# Substitutions in a nanobody modelled against a Rhodococcus pyridoxamine 5'-phosphate oxidase family protein

Target, a pyridoxamine 5'-phosphate oxidase family protein from Rhodococcus: MTTTAPDSVLSTAECIRLLRSVPVGRMVFTENAVPALRPVTFATVGGEVVIPTDDESFARFDGELLAFEAGDIDLITRIGWSVTAMGHATYVASADAVARFHHRNAVPWSIHPGDRHLIIDMEYVSGRHVTLIRRDGDTR

Starting nanobody (VHH), numbered sequentially along the chain: EVQLVESGGGLVQAGGSLRLFCAASGFNASGRSGAWLRQAPGKRREWVALINSRGNLIYADSVKDRFTISRDNAKNTVSLQMNSLKPEDTAIYFCARRDSSGDWLWGQGTQVTVSS

A model of the two together, with the target as the first chain:
Amino acid sequence: MTTTAPDSVLSTAECIRLLRSVPVGRMVFTENAVPALRPVTFATVGGEVVIPTDDESFARFDGELLAFEAGDIDLITRIGWSVTAMGHATYVASADAVARFHHRNAVPWSIHPGDRHLIIDMEYVSGRHVTLIRRDGDTR
Amino acid sequence: EVQLVESGGGLVQAGGSLRLFCAASGFNASGRSGAWLRQAPGKRREWVALINSRGNLIYADSVKDRFTISRDNAKNTVSLQMNSLKPEDTAIYFCARRDSSGDWLWGQGTQVTVSS
Repeated sequence: MTTTAPDSVLSTAECIRLLRSVPVGRMVFTENAVPALRPVTFATVGGEVVIPTDDESFARFDGELLAFEAGDIDLITRIGWSVTAMGHATYVASADAVARFHHRNAVPWSIHPGDRHLIIDMEYVSGRHVTLIRRDGDTR
Repeated sequence: EVQLVESGGGLVQAGGSLRLFCAASGFNASGRSGAWLRQAPGKRREWVALINSRGNLIYADSVKDRFTISRDNAKNTVSLQMNSLKPEDTAIYFCARRDSSGDWLWGQGTQVTVSS
């Protein structure tokens, strides 16, 4: 039986720790005045989300305000978390991204020279404890 | 009126050079991101060169070491020096700049034709 507590707001420090624990998230942006979402590999380095890309069309995001979300929900316990970050993005060549990596904490995956990256400053970060809704007759 | 106007396109022989200019009017583009894109007949528009929001220069692999983007904040312009031109560089070239609202503003384009 699962006992559900009210959702709790995570501190900024907890949000950053949780973001460092997963390698995949979702980039959220506006395309033709419509919200769009793209799954991406990422790492959290200092106060930034670093997204490697081989897609030169990501240049369009340079200077754009973007949102990013990552989460992890255990389907057996139905408990997990979701963290959303928002900030302005910078499109960079790999040499620039490598320099920033050397001035920041290690990432869970390597950055290769020559790779392009999209970097989102975490100007706003919020996170919550998540509990999945159960069917009728489940205990609360 | 807020607009971008490209100039400097034309016909050039392979191996030649051209310099494209993009003048912003109706807003101050100083310090803002600037870019050049191109579209060849039957192809998708592609990003050619970018001055990113931190001032770094990023180039498409196909033009690296041949093209140079530069920005003149005093003149409110962005330019593209194109050297060692090839027939596959034939395209309409578009200037793009971040405007004061944070959107990309686009020019109408200038034709570049490279003959063999």

All structures and changes in binding described here are computational predictions, and none has been checked by measurement.

## S101A

S101A removes a hydroxyl from CDR3 of the nanobody, where the serine has no persistent contact with the target. Predicted affinity is essentially unchanged. The alanine also stays clear of the target, so the hydroxyl appears to contribute little. The starting design remains the current lead.

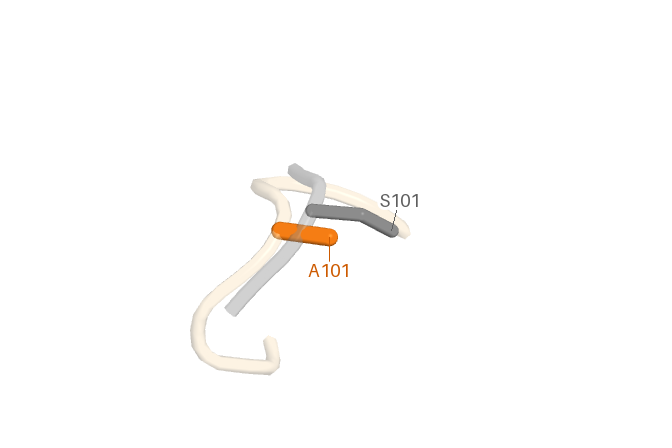
Close-up of S101A, with no target residue near enough to draw; throughout the close-ups, the old side chain is gray, the new one orange and target residues blue. Only one of the repeated predictions is pictured each time, with dashes for its possible hydrogen bonds; the discussion ignores those that don't recur across predictions.

## L50Q

In CDR2, L50 rests against target D62 and Y91, and L50Q replaces it with a polar amide. The modelled interface deteriorates sharply. The mutant cannot be placed reliably on the target and is dropped. Leucine probably gives the tyrosine ring a nonpolar partner, whereas glutamine would need hydrogen bonds to offset the cost of leaving water.

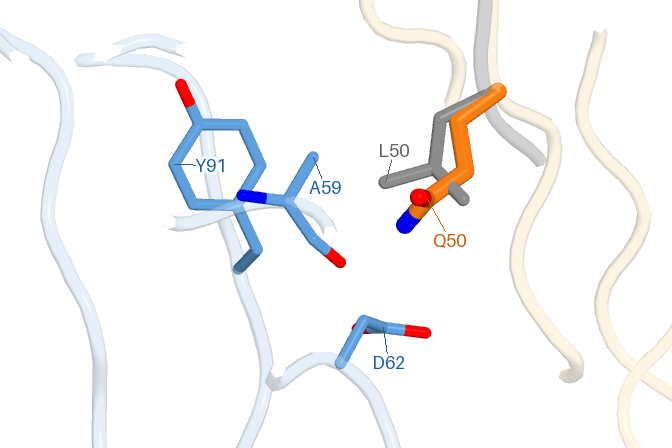
L50Q overlaid on the earlier design's pose, with target A59, D62 and Y91.

## R98K

R98, in CDR3, hydrogen-bonds to the backbone of target R60 and D62, and both packs against and forms a salt bridge with target E64. R98K keeps the positive charge on a different head group. The predicted effect is strongly negative, with no dependable binding mode, and arginine stays. Charge alone seems insufficient here: the broad guanidinium can donate hydrogen bonds to several partners at once, an arrangement that the single amino group of lysine is unlikely to reproduce.

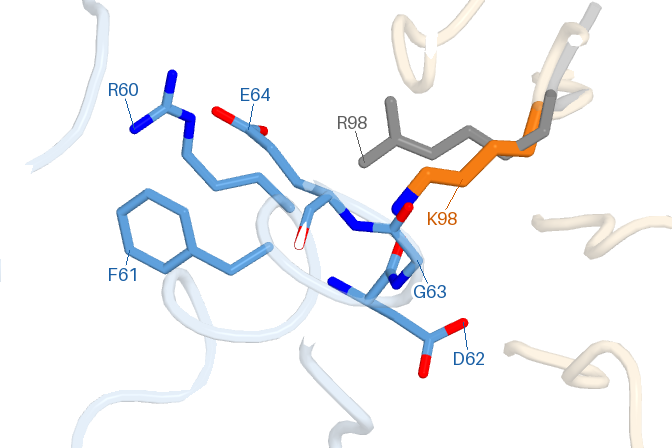
R98K superimposed on the earlier design's pose, beside target R60, F61, D62, G63 and E64.

## N56H

N56H puts an imidazole ring at a CDR2 position where asparagine only grazes target D96. The modelled interface is neither better nor worse to any clear degree. Histidine makes no lasting contact, which suggests that the marginal one it replaces is worth little. The current lead keeps N56.

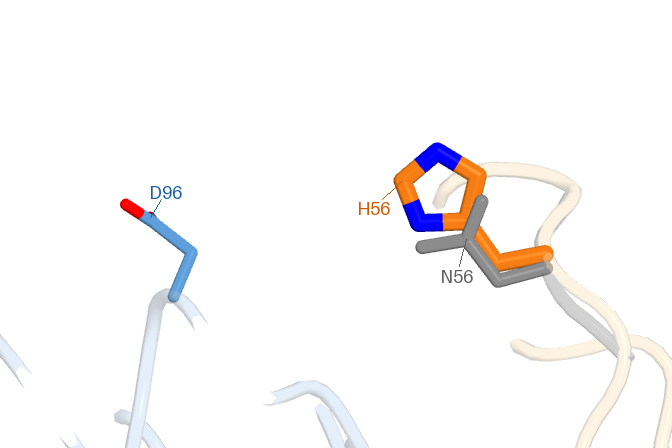
Close-up of N56H with target D96.

## R54S

R54 of CDR2 forms salt bridges with target E48 and D121, and lies against and hydrogen-bonds to target T90. It also sits near the like-charged target R100. R54S substitutes a short, neutral side chain. Predicted affinity decreases steeply, and the mutant, whose placement is uncertain, is set aside. Serine can neither span the distance to the two carboxylates nor balance their charge, a loss that apparently outweighs any relief of repulsion from R100.

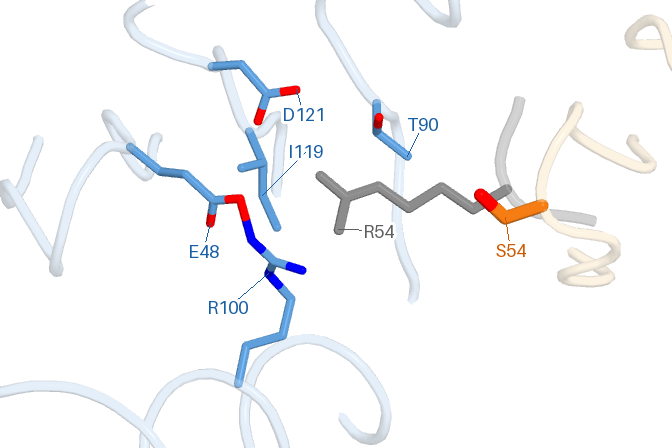
R54S laid onto the earlier design's pose, with target E48, T90, R100, I119 and D121.

## I58S

The CDR2 residue I58 lies across target Y91, V92 and A93, on a β-strand. I58S makes this side chain small and polar. The result is a large deterioration of the modelled interface, and no well-defined complex emerges. These target residues present a mostly nonpolar surface, which serine is probably too short and too hydrophilic to cover. The substitution is not kept.

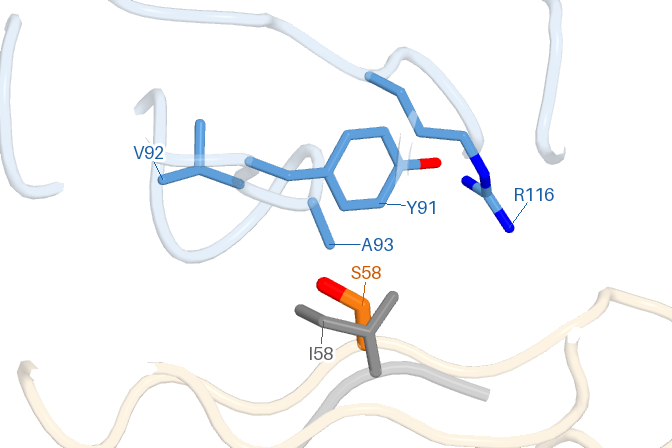
Close-up of I58S with target Y91, V92, A93 and R116.

## N56R

N56R places a long, positively charged side chain where the nanobody's asparagine just brushes target D96. Predicted affinity falls substantially. The mutant has no reliable orientation on the target and is discarded. A neighbouring aspartate might seem a natural partner for arginine, and the contacts do not explain the loss. Since histidine is tolerated, the extra length or the charge may be responsible.

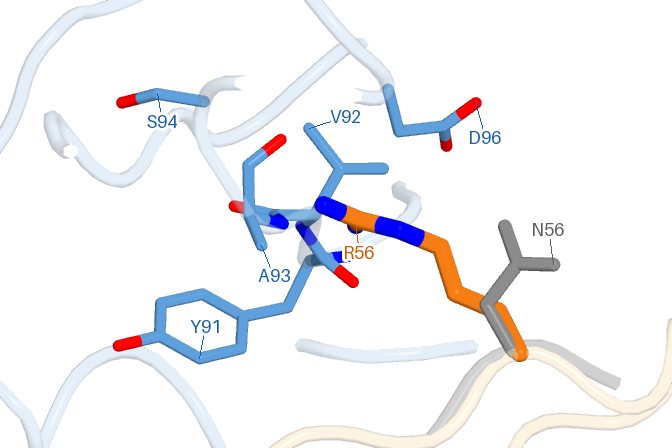
N56R overlaid on the earlier design's pose, with target Y91, V92, A93, S94 and D96.

## N52R

N52, also in CDR2, hydrogen-bonds to the backbone of target Y91. N52R exchanges its compact amide for a guanidinium on a longer chain. The predicted effect is negative and large, leaving the binding mode unresolved, so N52 is retained. A hydrogen bond to backbone demands a particular distance and angle, and arginine probably overshoots the site and crowds the strand.

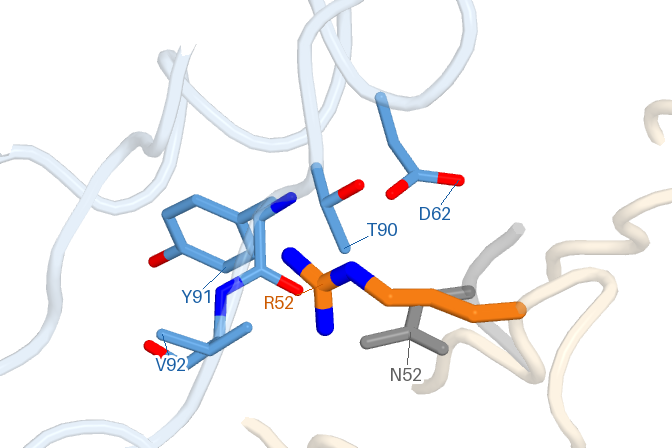
N52R superimposed on the earlier design's pose, near target D62, T90, Y91 and V92.

## I58V

I58V shortens by one carbon the nanobody side chain that covers target Y91, V92 and A93. Predicted affinity increases. Valine keeps all three contacts and additionally touches target R116. It remains nonpolar and β-branched, unlike serine, and its smaller size may let CDR2 settle closer to the target. This mutant becomes the current lead, and I58V is carried forward.

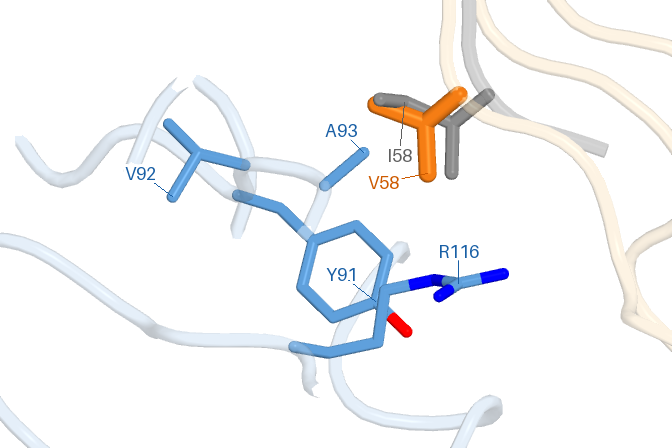
Close-up of I58V with target Y91, V92, A93 and R116.

## R54D

R54D reverses the charge of the CDR2 residue that pairs with target E48 and D121 and contacts target T90, near target R100. Relative to the current lead, the modelled interface deteriorates severely. No trustworthy complex is obtained, and R54 stays. Aspartate forfeits both salt bridges and would bring a further negative charge toward the two carboxylates. Together with the serine mutant, this suggests that the acidic pair matters more at this site than R100 does.

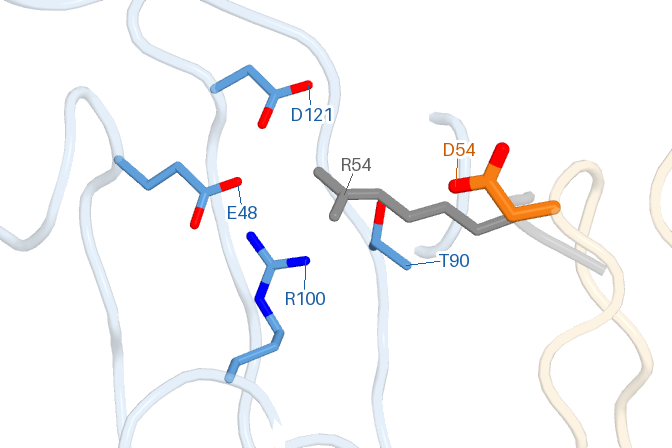
R54D laid onto the earlier design's pose, with target E48, T90, R100 and D121.

## N56K

In the current lead, the nanobody's N56 rests against target D96 and hydrogen-bonds to it. N56K introduces a flexible side chain ending in a charged amine. A large decrease in predicted affinity follows, without a dependable placement, and the mutant is rejected. Loss of the D96 contact is an unlikely sole cause, because histidine lacked it at no evident cost in the starting design. Lysine and arginine together suggest that long cationic residues fit poorly here, although the contacts do not show why.

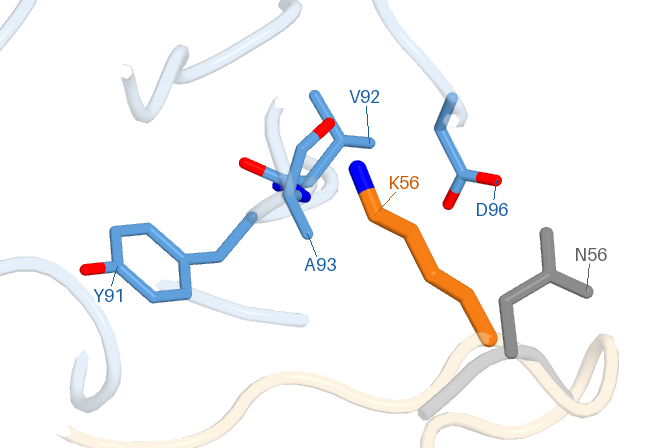
N56K overlaid on the earlier design's pose, with target Y91, V92, A93 and D96.

## V58N

V58 of CDR2 contacts target Y91, V92, A93 and R116, and V58N replaces it with an amide of roughly similar size. The predicted effect is heavily negative. The mutant finds no well-defined position on the target, and valine is kept. Asparagine is larger than serine yet also fares badly, so polarity, more than lost bulk alone, is the likely problem on this hydrophobic patch.

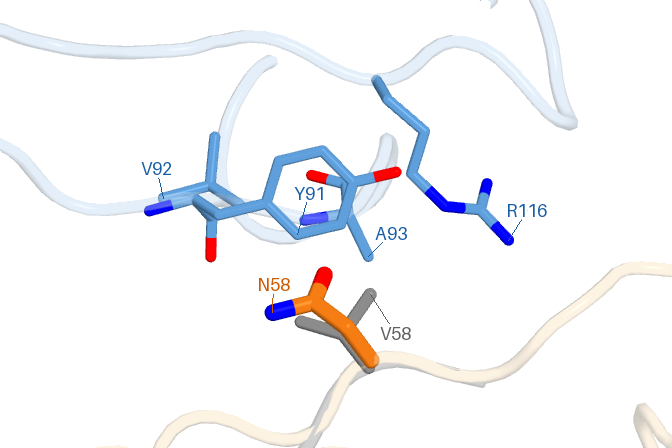
V58N superimposed on the earlier design's pose, beside target Y91, V92, A93 and R116.

## S53R

In the current lead, S53 of CDR2 hydrogen-bonds to target T90 and, through its backbone, to target D62. S53R adds both length and positive charge. The modelled interface improves. Arginine preserves both hydrogen bonds, lies along target G63 and H88, and gains a salt bridge with target D121. The benefit probably comes from covering more surface and reaching a carboxylate without giving up existing interactions. The mutant, now carrying S53R/I58V, becomes the current lead.

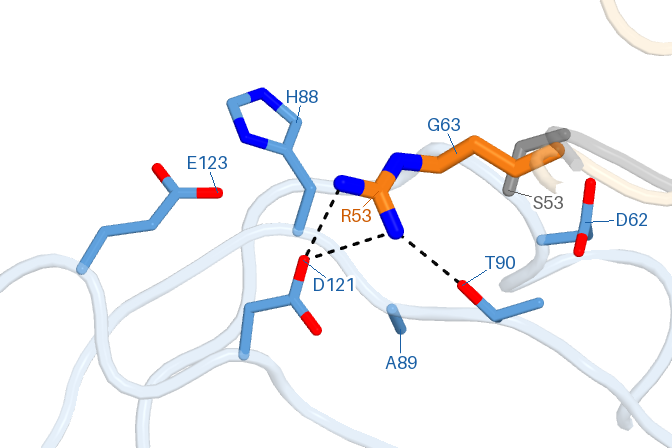
Close-up of S53R with target D62, G63, H88, A89, T90, D121 and E123.

## L50I

L50I exchanges the CDR2 leucine that touches target D62 and Y91 for its β-branched isomer. Predicted affinity decreases markedly. Isoleucine still meets D62 but no longer contacts Y91. The two side chains match in size and are both hydrophobic, so shape is the likely cause: leucine branches farther from the backbone, which seems to let it reach the tyrosine. The current lead keeps L50.

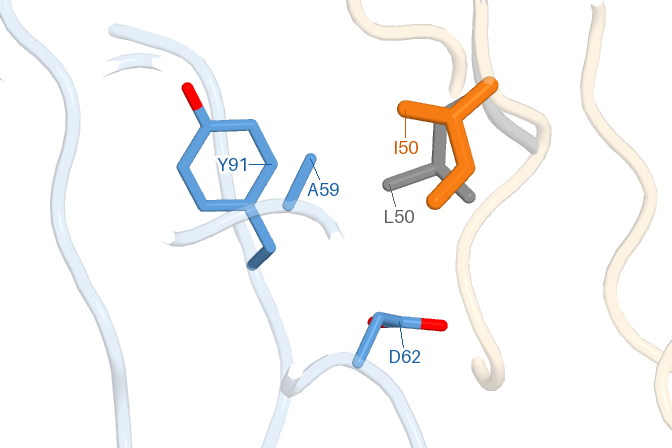
Close-up of L50I with target A59, D62 and Y91.

## N52K

The nanobody's N52 now lies against target T90 as well as hydrogen-bonding to the backbone of target Y91. N52K substitutes a longer, cationic side chain. The modelled interface deteriorates greatly, and the mutant, lacking a reliable binding mode, is not taken further. As with arginine, the probable difficulty is fitting a long charged residue into a site suited to a short amide.

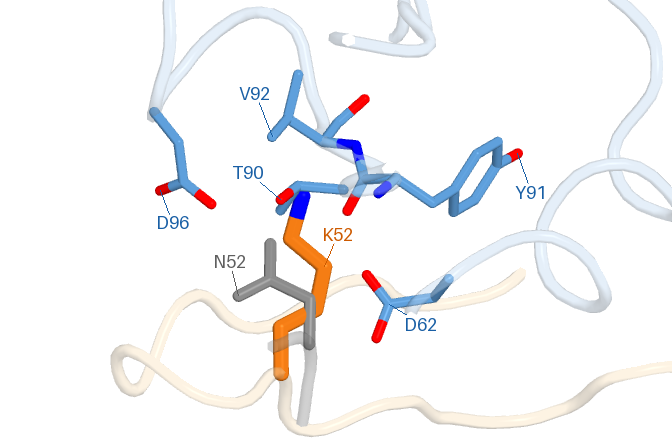
N52K laid onto the earlier design's pose, with target D62, T90, Y91, V92 and D96.

## N56S

N56S shortens the CDR2 side chain that rests against target D96 in the current lead. The predicted effect is approximately neutral. Serine has no persistent contact with the target, which agrees with the histidine mutant in suggesting that the D96 interaction is dispensable. The current lead is unchanged.

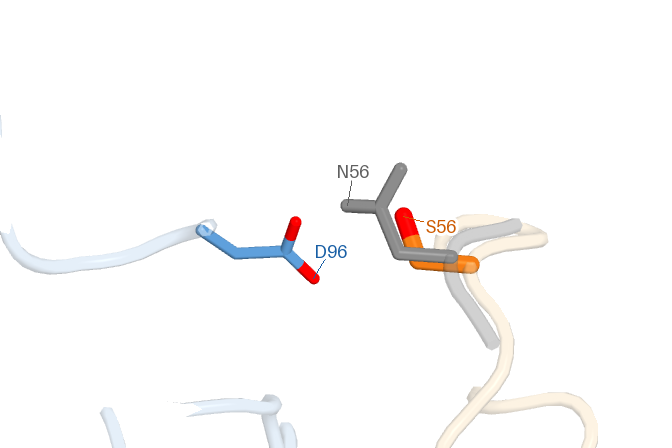
Close-up of N56S with target D96.

## The S53R/I58V design

The best design overall carries S53R/I58V. Its predicted affinity is much higher than that of the starting nanobody, although the modelled interface is only moderately certain.

Final sequence: EVQLVESGGGLVQAGGSLRLFCAASGFNASGRSGAWLRQAPGKRREWVALINRRGNLVYADSVKDRFTISRDNAKNTVSLQMNSLKPEDTAIYFCARRDSSGDWLWGQGTQVTVSS

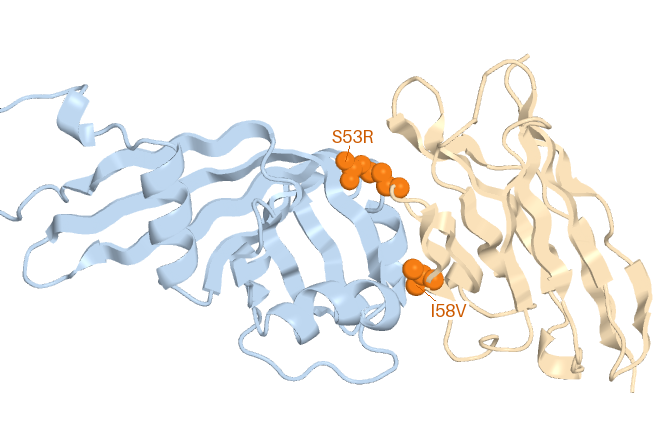
The whole final complex, with the target in pale blue, the nanobody in pale orange and the side chains that differ from the start as orange spheres.

## What the predictions favor

CDR2 carries much of the modelled interface, along the target strand from H88 to A93. The predictions favor leucine at nanobody position 50 against target Y91, and a compact asparagine at 52 to bond to that residue's backbone. Position 58 calls for a nonpolar side chain over target Y91 to A93, with valine preferred to isoleucine.

Arginine is favored where it reaches the target's acidic groups: nanobody R53 to D121, R54 to E48 and D121, and R98 to E64 and the nearby backbone.

Other nanobody contacts persist but were not varied, so their preferences are unknown. S33 bonds to target D62, W47 covers target A59 and R60, W104 bonds to the backbone of target R60, and Y59 and D61 engage target R116.

The predictions argue against glutamine or isoleucine at nanobody position 50, polar residues at 58, loss or reversal of the charge at 54, and lysine at 98. Long cationic side chains are also disfavored at 52 and 56, even with target D96 nearby. Histidine or serine at 56 and alanine at 101 are tolerated, with no predicted gain.